The target is YfaZ from Campylobacterota, possibly a single domain of it: MKNILLGSVVASTLLFANNSAQININNDTVEIGGEVYLNNHYNVNDSSNYYFIVNFLNTEGYDDYSSQSLITTGFKVLNPYTDDNGISLGLGIKSVYSNENDYLFFSTPLSAFVKYELDERIYFDAEFSYAPRVLSFSDAEEYQDLKFKANYKVLEDGYAFIGFRNIETKYENGAEMKYDDSVFVGYEVKF

The starting design is a 64-residue minibinder: SEEEKEEKLKELHKELIEYSFKYFELVIELEETKDPEERKKIRKEKKKYIKKMIKTIAEMVALR

The two are predicted to dock like this:
């Protein structure tokens, strides 16, 4: 019953274009995520674009016994100030959660986004998310996520991409965890 | 032909989605498995699907 209801909600949002889903891959880390375009549900009186973000990231530790996950949700506003140069700027807020070895990481970083559309087939984007101690709760002390991406259109609704990402968490006890610090490849579907 | 290329790309798109589902099935299976030897086997299988996904993406880029 719940799966049918969840499927119905997803199907409804799929009918209203500009949503996306992606998978981001390297040797130790995989992330699946999506963005839901919110303007379909509001009276659009401005040029800004609003998105809801959900990501699930799983990474393998240095040994065979550790596996760690981050759950991220958030909101993003992109301002297509692309009068003639293909540049968009954005701001957002996220909620980042991980529960590992009795340590609960929870933070609400603020995010900045840049998108540059070079032509119909290629775009670049970058994002930086940061939560200082005052935006970090429970066992969390600090969060940083830096991501750069180059995207290449391979199908009408599909892009392959390559990039670099650094994800670091710091806990109040001084422990640090890098969820990602490497080159990645991936694929994005827009619908 | 361009039409044959487009059909191959759509096939690769489907394969990538299938490999992604299989990867996350393995993530779930790993969470449910306690036996260390079985966990090691599942992790190896997860890495196999990571390689398949990367190869599929590379083929799509090369074809376009």

The binder lays two helices across a site built mostly of strands. The target offers a largely hydrophobic surface, including Ile23, Ile25, Val30, Val185 and Tyr187. On one side lie its polar Asn27, Asp28 and Glu60, and on the other its Tyr152, Val154, Leu155 and Asp157.

All structures and binding effects here are computed predictions, not measurements. Each step mutates the template, meaning the best design so far, and is compared with it.

Does p.Leu16Ala with p.Ile54Val impair predicted binding to the target?

Prediction: Yes, binding is impaired, and the starting design remains the template. On the binder's first helix, Leu16 rests against target Tyr187, which alanine hardly reaches. On the second helix, Val54 retains isoleucine's partners, target Ile25 and Val185. Both mutations remove hydrophobic bulk, which probably loosens the fit, but their effects cannot be separated.

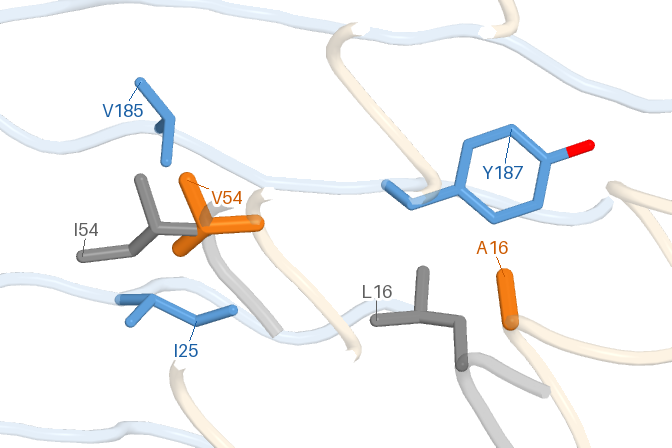
The mutations p.Leu16Ala and p.Ile54Val, with old side chains in gray, new ones in orange, and target Ile25, Val185 and Tyr187 in blue. Here and below, any dashes link polar atoms that lie close in one sampled model; the discussion ignores those that don't recur across predictions.

Does p.Ile50Arg weaken or strengthen the binder's modelled grip?

Prediction: It strengthens it, and Arg50 enters the template. Ile50, on the binder's second helix, touches target Ile25, Asn27 and Val30. Arginine keeps those contacts, reaches target Asp28, donates a hydrogen bond to the Asn27 backbone and forms a salt bridge with Glu60. Its long stem and charged tip seem to suit this border between hydrophobic and acidic surfaces, even though binder Lys47 loses its salt bridge to target Asp28.

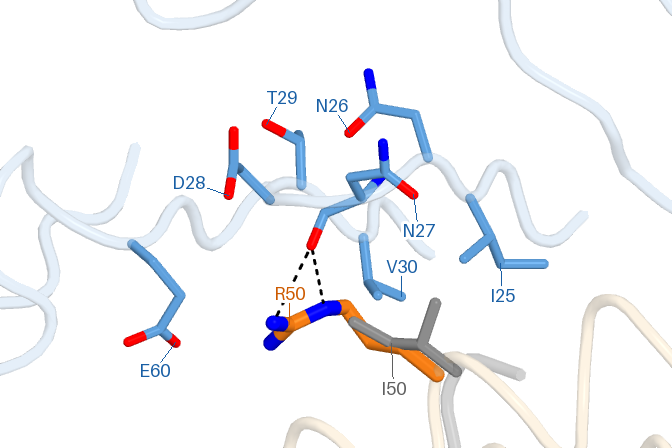
The mutation p.Ile50Arg with target Ile25, Asn27, Asp28, Val30 and Glu60.

Could p.Ile54Leu boost the binder's predicted affinity?

Prediction: No, it likely reduces binding sharply, and the template keeps Ile54. Leucine still meets target Ile25 but loses Val185, and the salt bridge from binder Arg50 to target Glu60 disappears. Leucine and isoleucine are the same size but branch at different carbons, so shape appears to matter here.

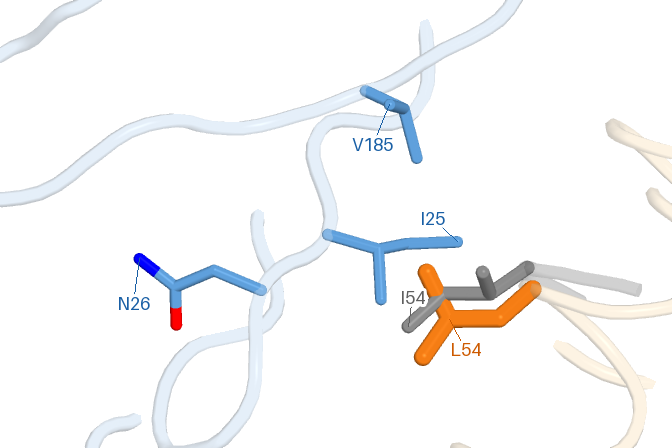
The mutation p.Ile54Leu with target Ile25, Asn26 and Val185.

How does p.Ile28Leu with p.Arg64Met look for binding?

Prediction: Very poor; computed binding deteriorates greatly, and neither mutation is kept. Binder position 28, on the first helix, has no lasting target contact either way. At the binder's tail, Met64 still lies against target Tyr152 and Val154 but lacks arginine's hydrogen bond to the Val154 backbone. That loss may outweigh relief from the nearby positive charge of target Arg121, although an indirect effect of Leu28 cannot be excluded.

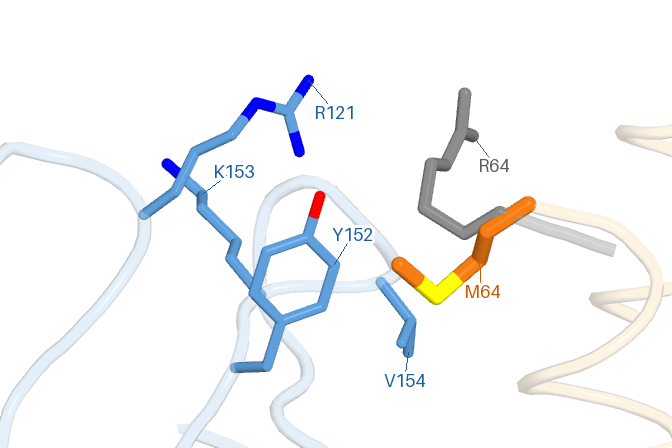
The mutation p.Arg64Met with target Arg121, Tyr152 and Val154.

Does p.Leu16Ala with p.Ile54Asn impair predicted binding?

Prediction: Yes, severely, so the template stands. Binder Ala16 gives up target Tyr187 and only grazes Ile23, while binder Asn54 scarcely meets target Ile25 and Val185. Binder Arg50 also loses its salt bridge. A polar amide is probably a poor partner for these hydrophobic side chains, though this step does not isolate it.

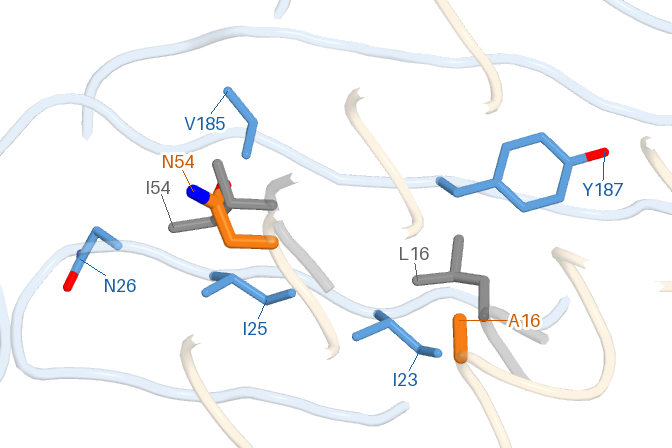
The mutations p.Leu16Ala and p.Ile54Asn with target Ile23, Ile25, Val185 and Tyr187.

Would you expect p.Lys10Arg with p.Ile57Val to weaken or strengthen the grip?

Prediction: The pair strengthens the modelled grip, and both join the template. On the binder's first helix, Arg10 keeps lysine's contact with target Leu155 and adds a salt bridge to Asp157. On the second, the smaller Val57 stays against target Val185 and Gly186 but leaves Tyr187. Binder Tyr23 and Phe24 also gain contact with target Asn58. The new charge pair or a subtle reseating of the helices could explain the gain.

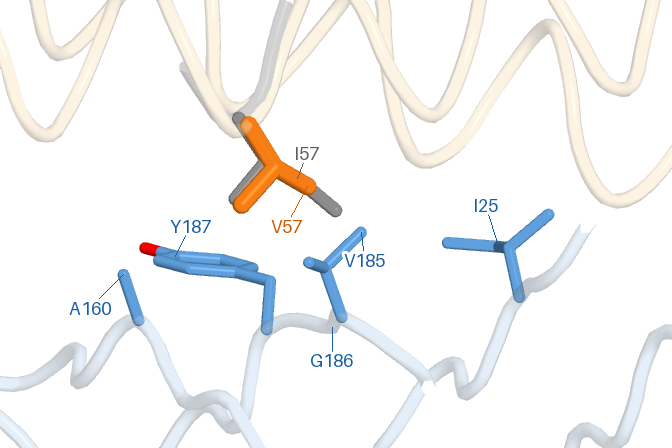
The mutation p.Ile57Val with target Val185, Gly186 and Tyr187.

Could p.Pro36Lys boost predicted affinity?

Prediction: No, binding likely stays level, and the template is unchanged. Pro36, on the binder's second helix, has no persistent contact with the target, and lysine only brushes target Tyr65. The position seems too peripheral to matter much.

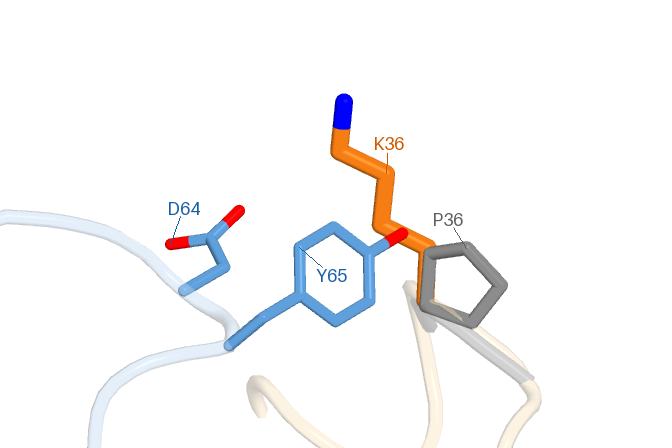
The mutation p.Pro36Lys with target Asp64 and Tyr65.

How does p.Arg10Lys with p.Ile54Val look for binding?

Prediction: Poor; modelled binding deteriorates, and the template retains Arg10 and Ile54. Lysine still touches target Leu155 but loses the salt bridge to Asp157. Valine holds target Ile25 and Val185 but no longer reaches Asn26, which isoleucine contacts in this template. Either loss of reach could be responsible.

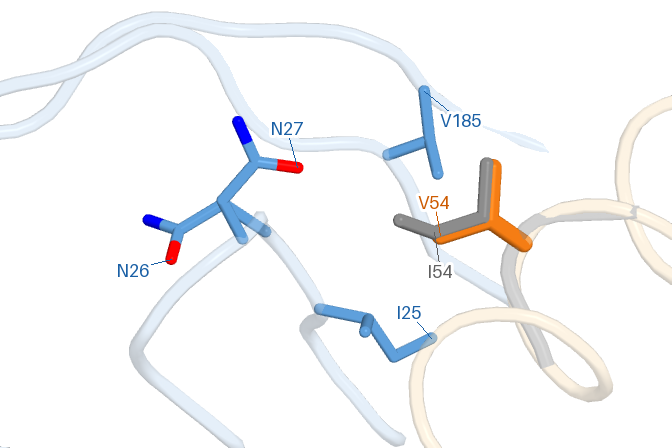
The mutation p.Ile54Val with target Ile25, Asn26 and Val185.

Does p.Ser20Ala impair predicted binding?

Prediction: No; binding is left about as it was, and Ser20 stays in the template. Both small residues sit against target Ile23 from the binder's first helix, suggesting that the serine hydroxyl contributes little.

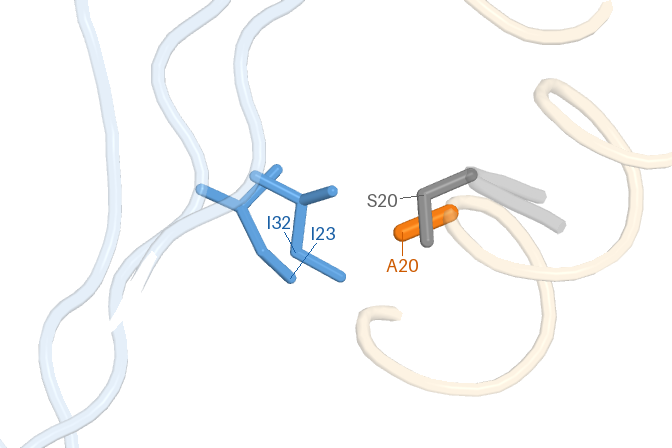
The mutation p.Ser20Ala with target Ile23 and Ile32.

Does p.Val57Ala with p.Arg64Met weaken or strengthen the modelled grip?

Prediction: It weakens it greatly, and both mutations are dropped. Binder Val57 fits against target Val185 and Gly186, whereas alanine only skims Ile25 and Val185. Binder Met64 adds contact with target Ala160 but again forfeits the hydrogen bond to the Val154 backbone. Binder His13 also loses its hydrogen bond to target Tyr187. Thinner packing and lost polar contacts may both contribute.

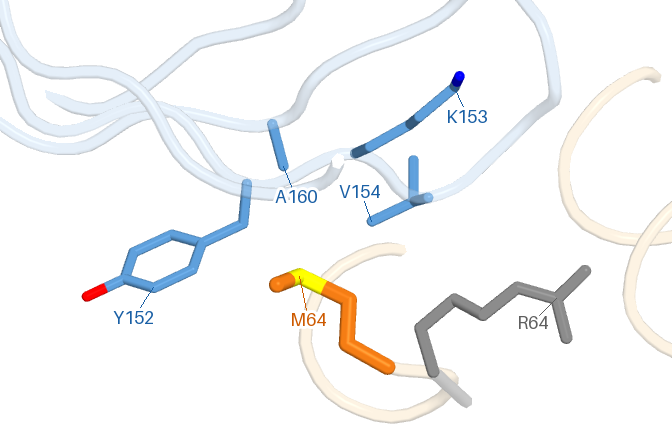
The mutation p.Arg64Met with target Tyr152, Val154 and Ala160.

Could p.His13Ile boost the binder's predicted affinity?

Prediction: Yes, it likely boosts binding, and Ile13 is carried forward. His13, on the binder's first helix, hydrogen-bonds to target Tyr187 and touches both it and Val189. Isoleucine keeps only the packing against Tyr187, so the contacts do not explain the gain. One possibility is that isoleucine costs less to withdraw from water.

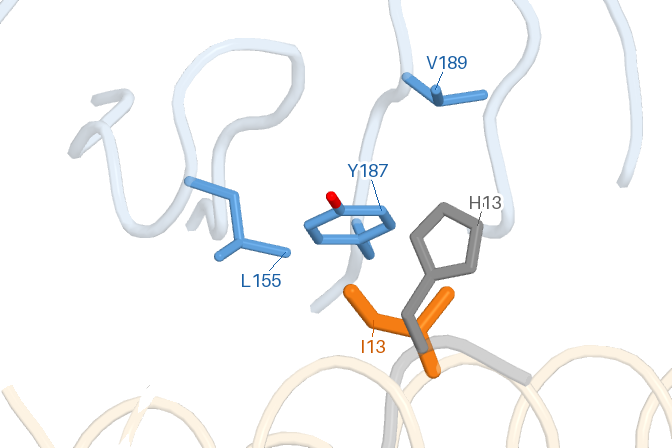
The mutation p.His13Ile with target Leu155, Tyr187 and Val189.

How does p.Ile17Val look for binding?

Prediction: Unremarkable, with computed binding essentially unchanged, so the template keeps Ile17. From the binder's first helix, either side chain makes only glancing contact with target Ile23, and trimming a carbon presumably removes little.

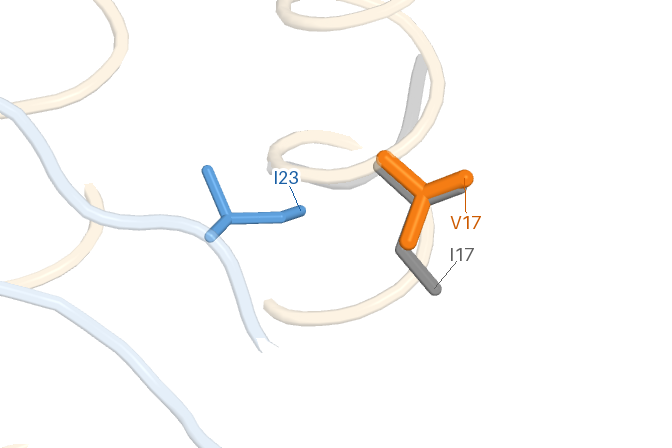
The mutation p.Ile17Val with target Ile23.

Does p.Leu16Phe impair predicted binding?

Prediction: Yes, binding is heavily impaired, and the template keeps Leu16. Phenylalanine retains target Ile23 and Tyr187 and adds Ile25. On the other helix, however, binder Ile54 loses target Asn26 and Val185, and binder Val57 loses target Gly186. The bulky ring may wedge that helix away, so a contact gained locally can cost packing elsewhere.

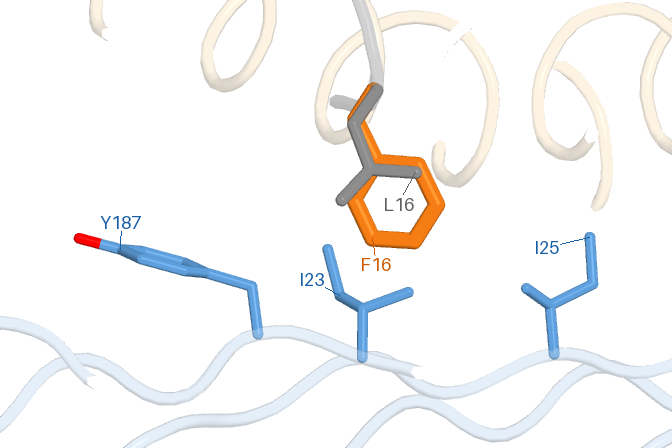
The mutation p.Leu16Phe with target Ile23, Ile25 and Tyr187.

Would you expect p.Arg50Glu to weaken or strengthen the grip?

Prediction: It greatly weakens the modelled grip, and binder Arg50 stays. Glutamate finds hydrogen bonds to the backbone of target Asp28 and Thr29, and binder Lys47 regains its salt bridge to target Asp28. But arginine's bonds to target Glu60 and the Asn27 backbone are gone. Placing a negative charge in this acidic neighborhood probably costs more than the new bonds repay.

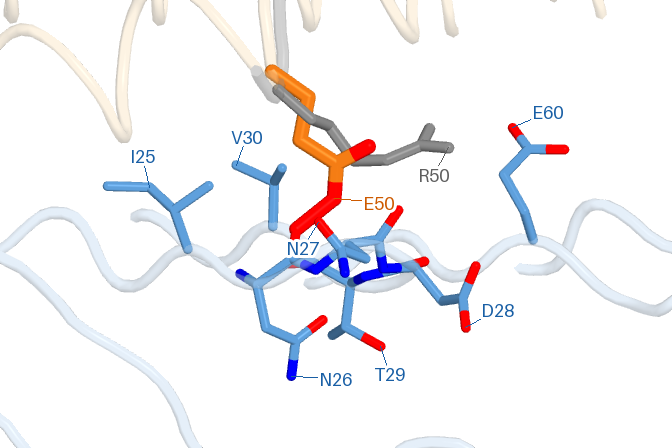
The mutation p.Arg50Glu with target Asn27, Asp28, Thr29 and Glu60.

Could p.Ile13Glu with p.Pro36Lys boost predicted affinity?

Prediction: No, binding likely stays level, and neither is adopted. Binder Glu13 keeps the packing against target Tyr187 and adds a hydrogen bond to it, but sits near the like charge of target Asp157, so the effects may cancel. Binder Lys36 makes no stable contact, where proline just brushes target Tyr65. Apparently binder position 13 need not be hydrophobic.

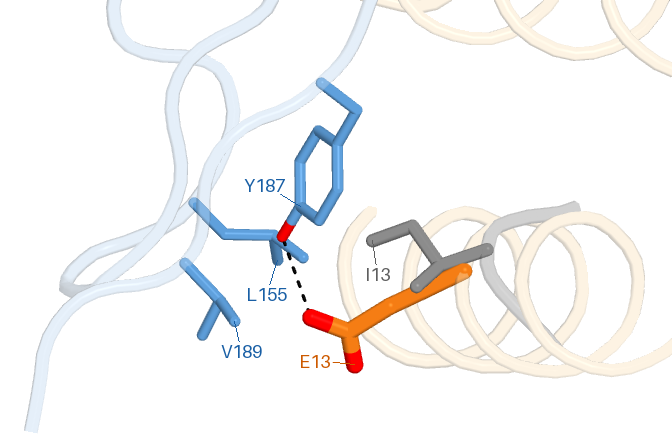
The mutation p.Ile13Glu with target Leu155, Tyr187 and Val189.

The best design carries p.Lys10Arg, p.His13Ile, p.Ile50Arg and p.Ile57Val. It is predicted to bind far better than the starting design, and its interface is modelled with confidence.

Its sequence is: SEEEKEEKLRELIKELIEYSFKYFELVIELEETKDPEERKKIRKEKKKYRKKMIKTVAEMVALR

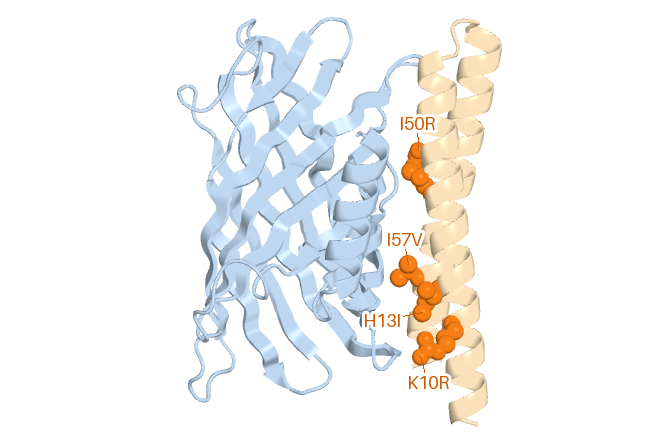
The whole final complex, with the target in pale blue, the binder in pale orange and the side chains that differ from the start as orange spheres.

What, then, does this target want? At the center, the predictions favor closely fitted aliphatic side chains: binder Leu16 against target Ile23 and Tyr187, binder Ile54 against target Ile25 and Val185, and binder Val57 against target Val185 and Gly186. Beside target Tyr187, they favor isoleucine over histidine at binder position 13, though glutamate appears tolerated.

At the edges, the predictions favor arginine. The clearest case is binder Arg50, by target Asn27, Asp28 and Glu60. Support for binder Arg10 and Arg64 comes only from paired mutations, and in the final model they keep their packing without the salt bridge to target Asp157 or the hydrogen bond to target Val154.

The predictions argue against phenylalanine at binder position 16, leucine at 54 and glutamate at 50. With less certainty, because these come in pairs, they also disfavor alanine at 16 or 57, valine or asparagine at 54, and methionine at 64. The mutations tried at binder positions 17, 20 and 36 make little predicted difference.